User: The target is 5-formyltetrahydrofolate cyclo-ligase from Piscirickettsiaceae: MNLRNTCRERRNQLSPEQQFHHARQASHLLLRSNWLQRPKRIAVYFSQDGELNTDSLIDALWQRNHQVFLPVLKTLRGRHMAFAEYTPESVLAPNRFGILEPQIQNQYHLTGQQLDLVLMPLTCFDLQGHRTGMGGGFYDRTFQFKRWQTHRHNRPKLIGWAHECQKVEHIQPEPWDIPLEGLVTEKNLYTF

The starting design is a 64-residue minibinder: STEDEIIRASADLQEIMQGRQRVARELGGRGLEKSEEFVFLTDEAVIVIQQLAFLFEKLRRELA

Predicted complex (target, then binder):
């Protein structure tokens, strides 16, 4: 009955060929979108646990002169992320959670507010822009400033990156959840 | 250019400070250290201030 388990099971049933095809199709939709008509600062993540893959997307973003960023953990207590540019020349090292981070000096880290677009990991999504969390709350804390932004000055764009099978009819959001402004799957580009 | 980067980072800091000011007004200037929002915006400001410090040093070297 748990919504997260249902979506995770659907995602885990995808074959490697389906996963590859989905990433390719979703990348095509995102790259052609109005969001990426010129070079942008884009935060991504490395996919895990059956998540829609990001590897080929990252390569395509570089070829189109976008700057790609990965989260870095700044504070032990705040669960607050900053962002470090990821390039083909980057040296990566795991943080205390075993997650790879680009090794660059602190003055080169960006805040979430300094990005143009952020891919948001999720387990389930609905068509009102809600998503189920993944634990830790790092993205919700990092992007909490979105709650006081006006809709007309809404950078960065918070875009979900998921397989279509992760769609559900309704998610009841928590008060601290930051909604998506769009979402891309292998089948659709949704705007909320 | 270094000057363009300074202008951009300065605008980013200005937006953060406006948010901090809004929160401070909502709380009447009281208990700011207990507000998660105010603390978050303060931490964001520190990051951008560090960017600006580096950029002004870089500009100073370029003008020398």
């Amino acid at each position: 009955m748990n919504l997260r388990n249902t979506c995770r099971e659907r995602r885990n049933q995808l074959s490697p060929e389906q996963q590859f095809h989905h990433a390719r199709q979703a990348s095509h939709l995102l790259l052609r979108s109005n969001w990426l008509q010129r070079p942008k600062r884009i935060a991504v993540y490395f996919s895990q646990d059956g998540e829609l893959n990001t590897d080929s997307l990252i390569d395509a973003l570089w070829q189109r002169n976008h700057q790609v960023f990965l989260p870095v953990l700044k504070t032990l207590r705040g669960r607050h992320m900053a962002f470090a540019e990821y390039t083909p020349e980057s040296v990566l090292a795991p943080n205390r959670f075993g997650i790879l981070e680009p090794q660059i000096q602190n003055q080169y880290h960006l805040t979430g507010q300094q990005l143009d677009l952020v891919l948001m990991p999720l387990t389930c999504f609905d068509l009102q822009g809600h998503r189920t969390g993944m634990g830790g709350g790092f993205y919700d804390r990092t992007f909490q400033f979105k709650r006081w932004q006006t809709h007309r000055h809404n950078r960065p764009k918070l875009i979900g990156w998921a397989h279509e099978c992760q769609k559900v009819e309704h998610i009841q959001p928590e008060p601290w959840d930051i909604p998506l402004e769009g979402l891309v799957t292998e089948k659709n580009l949704y705007t909320f | 250019s270094t000057e363009d980067e300074i202008i951009r980072a300065s605008a980013d800091l200005q937006e953060i400070m406006q948010g901090r000011q809004r929160v401070a007004r909502e709380l009447g200037g009281r208990g700011l250290e207990k507000s998660e929002e105010f603390v978050f915006l303060t931490d964001e400001a520190v990051i951008v201030i560090q960017q600006l410090a580096f950029l002004f040093e870089k500009l100073r070297r370029e003008l020398a």

Where does it sit?

Expert: Two binder helices lie against a patch that includes the target's His80, Gln107 to Gln114, and Arg141 to Trp148. All structures and binding effects here are computed rather than measured.

User: Might the R8I variant be expected to bind the target more poorly?

Expert: Yes, much poorer binding is expected. Arg8, on the binder's first helix, sits near the target's Arg41. Isoleucine removes that like-charge pairing, yet the variant has no reliable pose, so the starting contacts don't explain the loss.

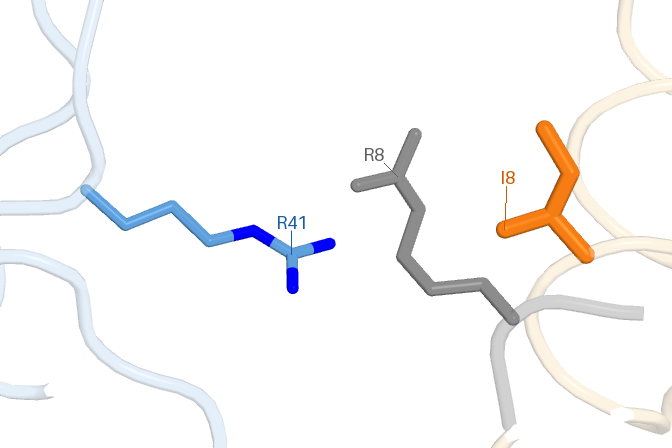
R8I laid onto the earlier pose near target Arg41, with the old side chain gray, the new one orange and target residues blue. These views use one predicted model apiece and draw its polar contacts as dashes; the discussion ignores those that don't recur across predictions.

User: If F40L+Q51T were built, would it beat the running best?

Expert: Probably not; it would fall far short. On the second helix, Phe40 packs against the target's His80, Thr142, Gln144 and Phe145, while Gln51 hydrogen-bonds to Gln114 and the His109 backbone. No dependable pose emerges. The smaller replacements may not reach those partners, but neither swap can be blamed individually.

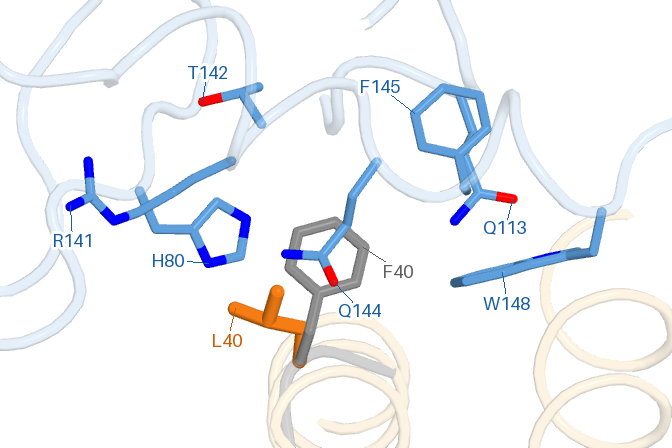
F40L laid onto the earlier pose, with target residues including His80, Gln144 and Phe145.

User: Is the D43E version predicted to be a better binder?

Expert: No, they're on par. Asp43, on the second helix, only grazes the target's His80. The longer glutamate hydrogen-bonds to it and packs against Leu76, without evident benefit, so Asp43 stays.

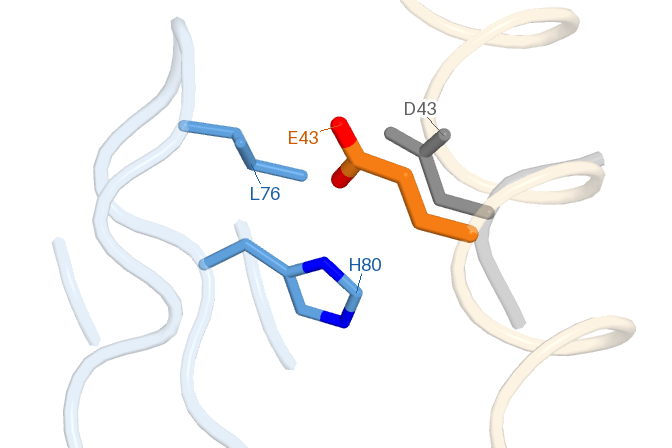
D43E with target Leu76 and His80.

User: Does E44D+I47L improve or worsen predicted binding?

Expert: It improves it. Both swaps are on the second helix. Asp44 keeps glutamate's hydrogen bond to the target's His80 and packing on Thr111, adding a salt bridge to Lys74 and a hydrogen bond to Gln113. Leu47 extends isoleucine's contact with Thr111 to His109 and Leu110. Elsewhere, binder Val23 gains contact with target Trp148 as Leu41 loses it. The shorter acid and reshaped hydrophobe may fit more snugly, and the pair carries forward.

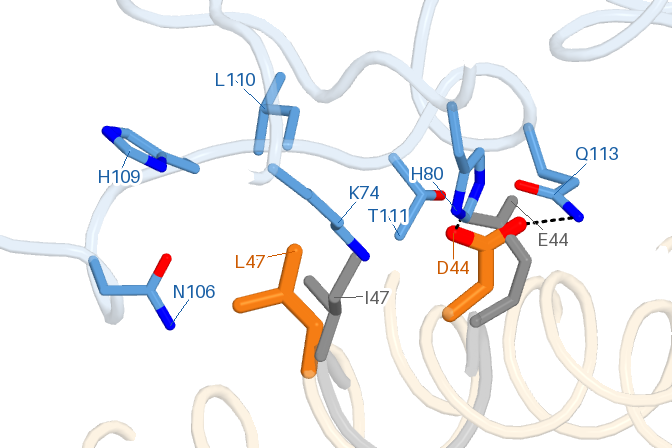
E44D+I47L with target residues including Lys74, His80, His109, Thr111 and Gln113.

User: Might D44Q+V48L be expected to bind more poorly?

Expert: Yes, far more poorly, with no trustworthy pose. Glutamine removes the charge that pairs Asp44 with the target's Lys74. Binder Val48 only brushes target Thr111 and Gln114, and leucine might crowd them. Either swap could be responsible.

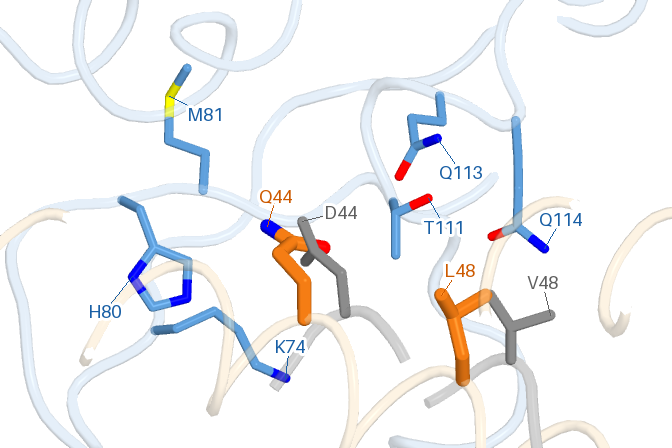
D44Q+V48L with target residues including Lys74, His80, Thr111 and Gln114.

User: Would E36P+D44E, if built, beat the running best?

Expert: Probably not; it should be far weaker, and its placement is uncertain. Proline removes Glu36's salt bridge to the target's Arg141 and may distort the second helix. Glutamate at 44 works in the starting design, which casts suspicion on proline, but this step doesn't separate them.

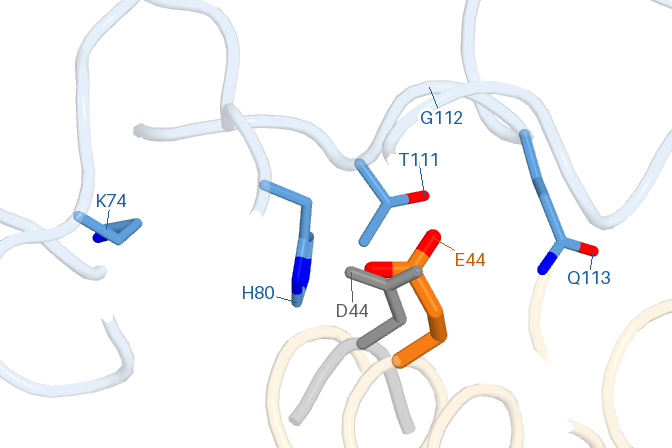
D44E with target residues including Lys74, His80 and Gln113.

User: Is the D43S version a better binder in the predictions?

Expert: No, it's a poorer one, without a settled pose. Asp43 makes only glancing contact with the target's Lys74 and His80. Since glutamate is tolerated earlier, negative charge may matter beside this basic loop.

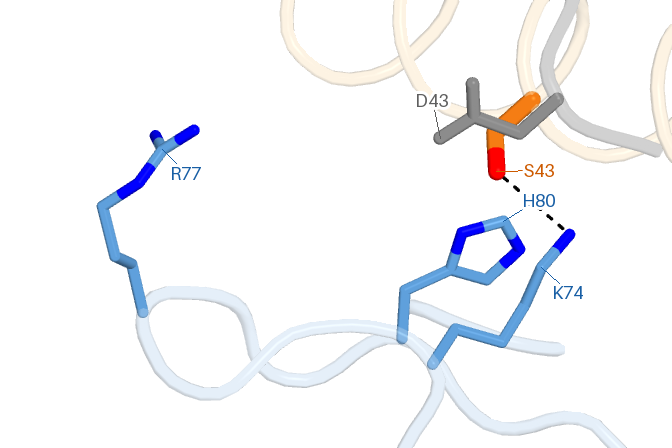
D43S with target Lys74, Arg77 and His80.

User: Can you tell me whether E37I improves or worsens binding?

Expert: It improves predicted binding greatly. Glu37, on the second helix, packs against the target's Gln144 and Trp148 and forms a salt bridge with Arg147. Isoleucine gives up the bridge, keeps that packing and adds Phe145. A hydrophobic side chain probably suits these aromatic rings better. Binder Arg8 and Glu36 also gain hydrogen bonds, and Ile37 joins the running best.

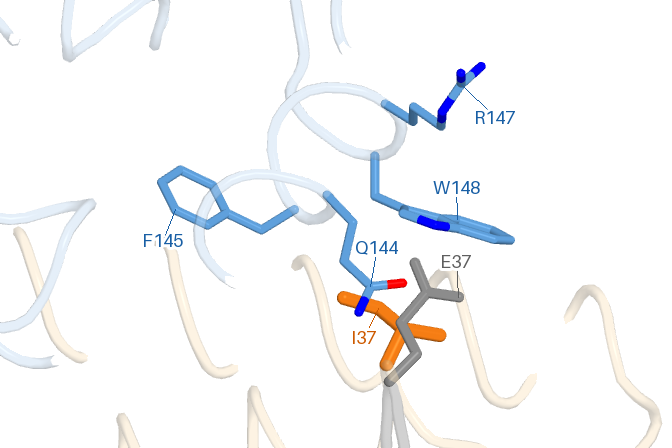
E37I with target Gln144, Phe145, Arg147 and Trp148.

User: Might E26A+Q50E be expected to bind more poorly?

Expert: No; it should bind better, and both swaps are kept. Position 26, on the first helix, packs against the target's Trp148 as either residue, while position 50, on the second, has no lasting target contact either way. Binder Phe40 loses a contact with target Arg77. Removing charge beside the tryptophan may help, but the contacts don't establish the cause.

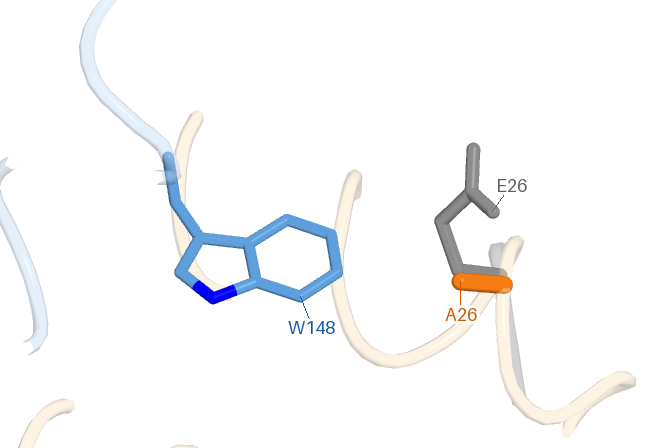
E26A with target Trp148.

User: Assuming F40N were built, would it beat the running best?

Expert: Probably not; it would fall short. Phe40 now packs against the target's Arg79, His80 and Arg141, whereas asparagine keeps only His80. A small amide presumably cannot span them as the broad ring does.

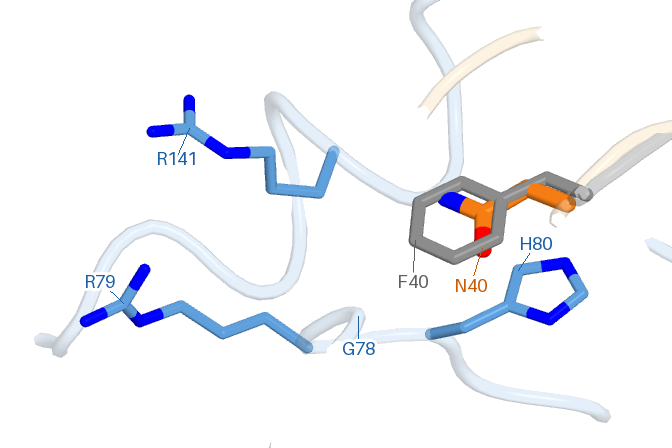
F40N with target residues including Arg79, His80 and Arg141.

User: Is the F40N+F54Y version predicted to outperform the running best?

Expert: No, it's a poorer binder. Asn40 again retains only the target's His80. Further along the second helix, Tyr54 packs against target Gln107 and Tyr108 just as phenylalanine does. F40N alone could account for the decline.

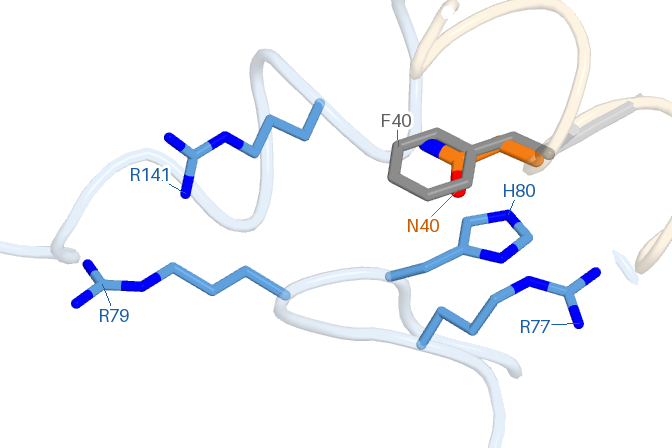
F40N with target Arg77, Arg79, His80 and Arg141.

User: Does K34L+F40N improve or worsen binding?

Expert: It worsens predicted binding sharply, leaving no credible pose. Lys34 lies in the binder's loop with no stable target contact. The drop exceeds that of F40N alone, suggesting that leucine adds harm, though the contacts don't show how.

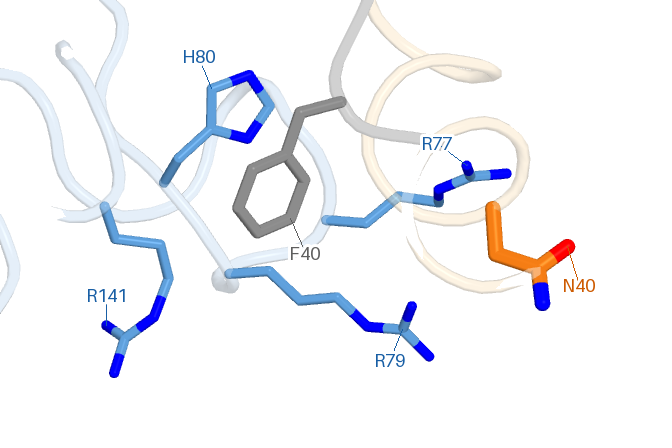
F40N laid onto the earlier pose, with target Arg77, Arg79, His80 and Arg141.

User: Might F54Y by itself be expected to bind more poorly?

Expert: Yes, much more poorly. Tyrosine keeps phenylalanine's packing on the target's Tyr108 but loses Gln107, perhaps because the hydroxyl shifts the ring. Oddly, the loss is milder alongside F40N, where the Gln107 contact survives, so these effects don't simply add.

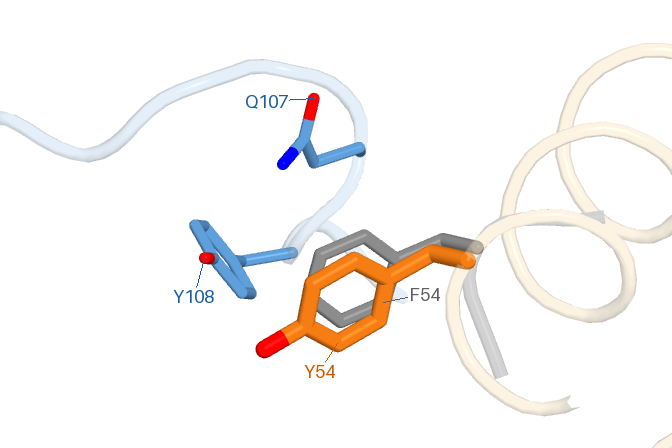
F54Y with target Gln107 and Tyr108.

User: If D12L were built, would it beat the running best?

Expert: Probably not; it would trail far behind. Asp12, on the first helix, packs against the target's Gln114 and forms a salt bridge with Arg155. The variant cannot be placed reliably, plausibly because leucine offers this polar patch no complementary charge.

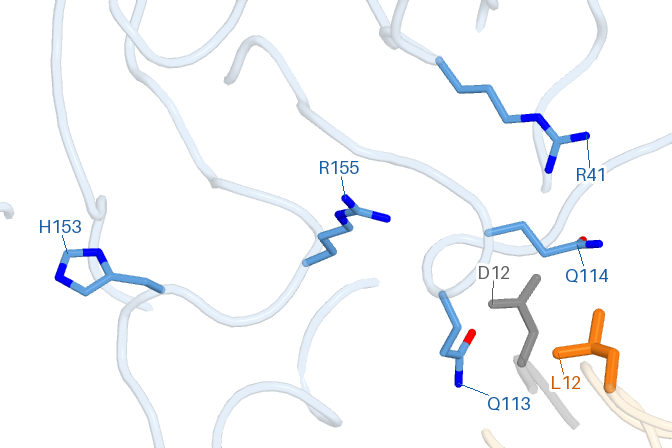
D12L with target residues including Gln114 and Arg155.

User: Is the K34L+F54Y version a better binder in the predictions?

Expert: No, it's a far poorer one. Leu34, like lysine, makes no persistent target contact. Tyr54 packs against and hydrogen-bonds to the target's Tyr108, but again loses Gln107. The result resembles F54Y alone, so the new bond apparently doesn't compensate.

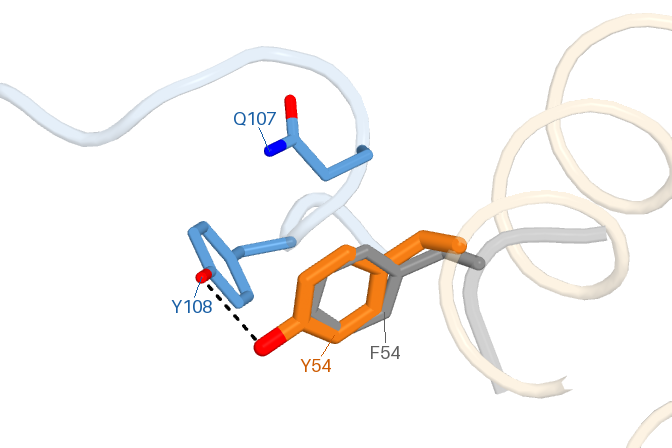
F54Y with target Gln107 and Tyr108.

User: Which design comes out best overall?

Expert: The one carrying E26A+E37I+E44D+I47L+Q50E, which has a confidently modelled interface and is predicted to bind far better than the start: STEDEIIRASADLQEIMQGRQRVARALGGRGLEKSEIFVFLTDDAVLVIEQLAFLFEKLRRELA

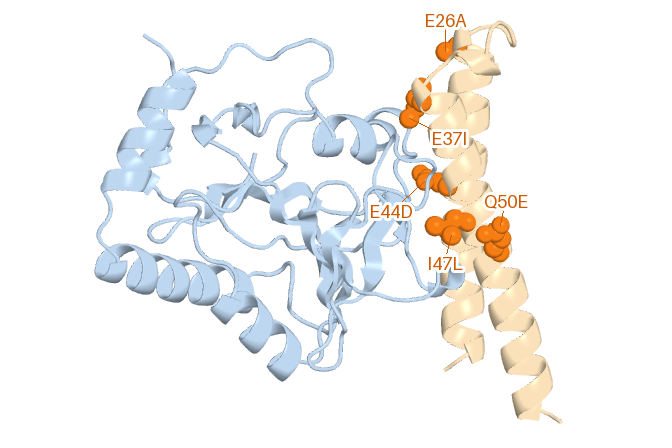
The final complex, with the target pale blue, the binder pale orange and side chains that differ from the start as orange spheres.

User: What does this target want from a binder?

Expert: The predictions favor hydrophobic cover around the target's Phe145 and Trp148. Binder Ile37, the clearest single gain, touches both, while Arg22, Val23 and Ala26 also pack against the tryptophan. Along the second helix, they favor Phe40 against target Arg79, His80 and Arg141, Leu47 against His109 and Thr111, and Phe54 against Gln107 and Tyr108.

Polar side chains complete the modelled interface. Binder Asp44 hydrogen-bonds to target His80 and Gln113, and Gln51 to Gln114 and the His109 backbone. Binder Asp12, Glu36 and Asp43 pair with target Arg155, Arg141 and Arg77, respectively. Binder Arg8 forms a salt bridge with target Asp116 in the final model, a possible reason to keep it.

The predictions argue against hydrophobic replacements at binder positions 8 and 12, serine at 43, asparagine at 40 and tyrosine at 54. Leu34, Pro36, Leu40, Gln44, Leu48 and Thr51 appear only in losing pairs, so the case against each is less certain.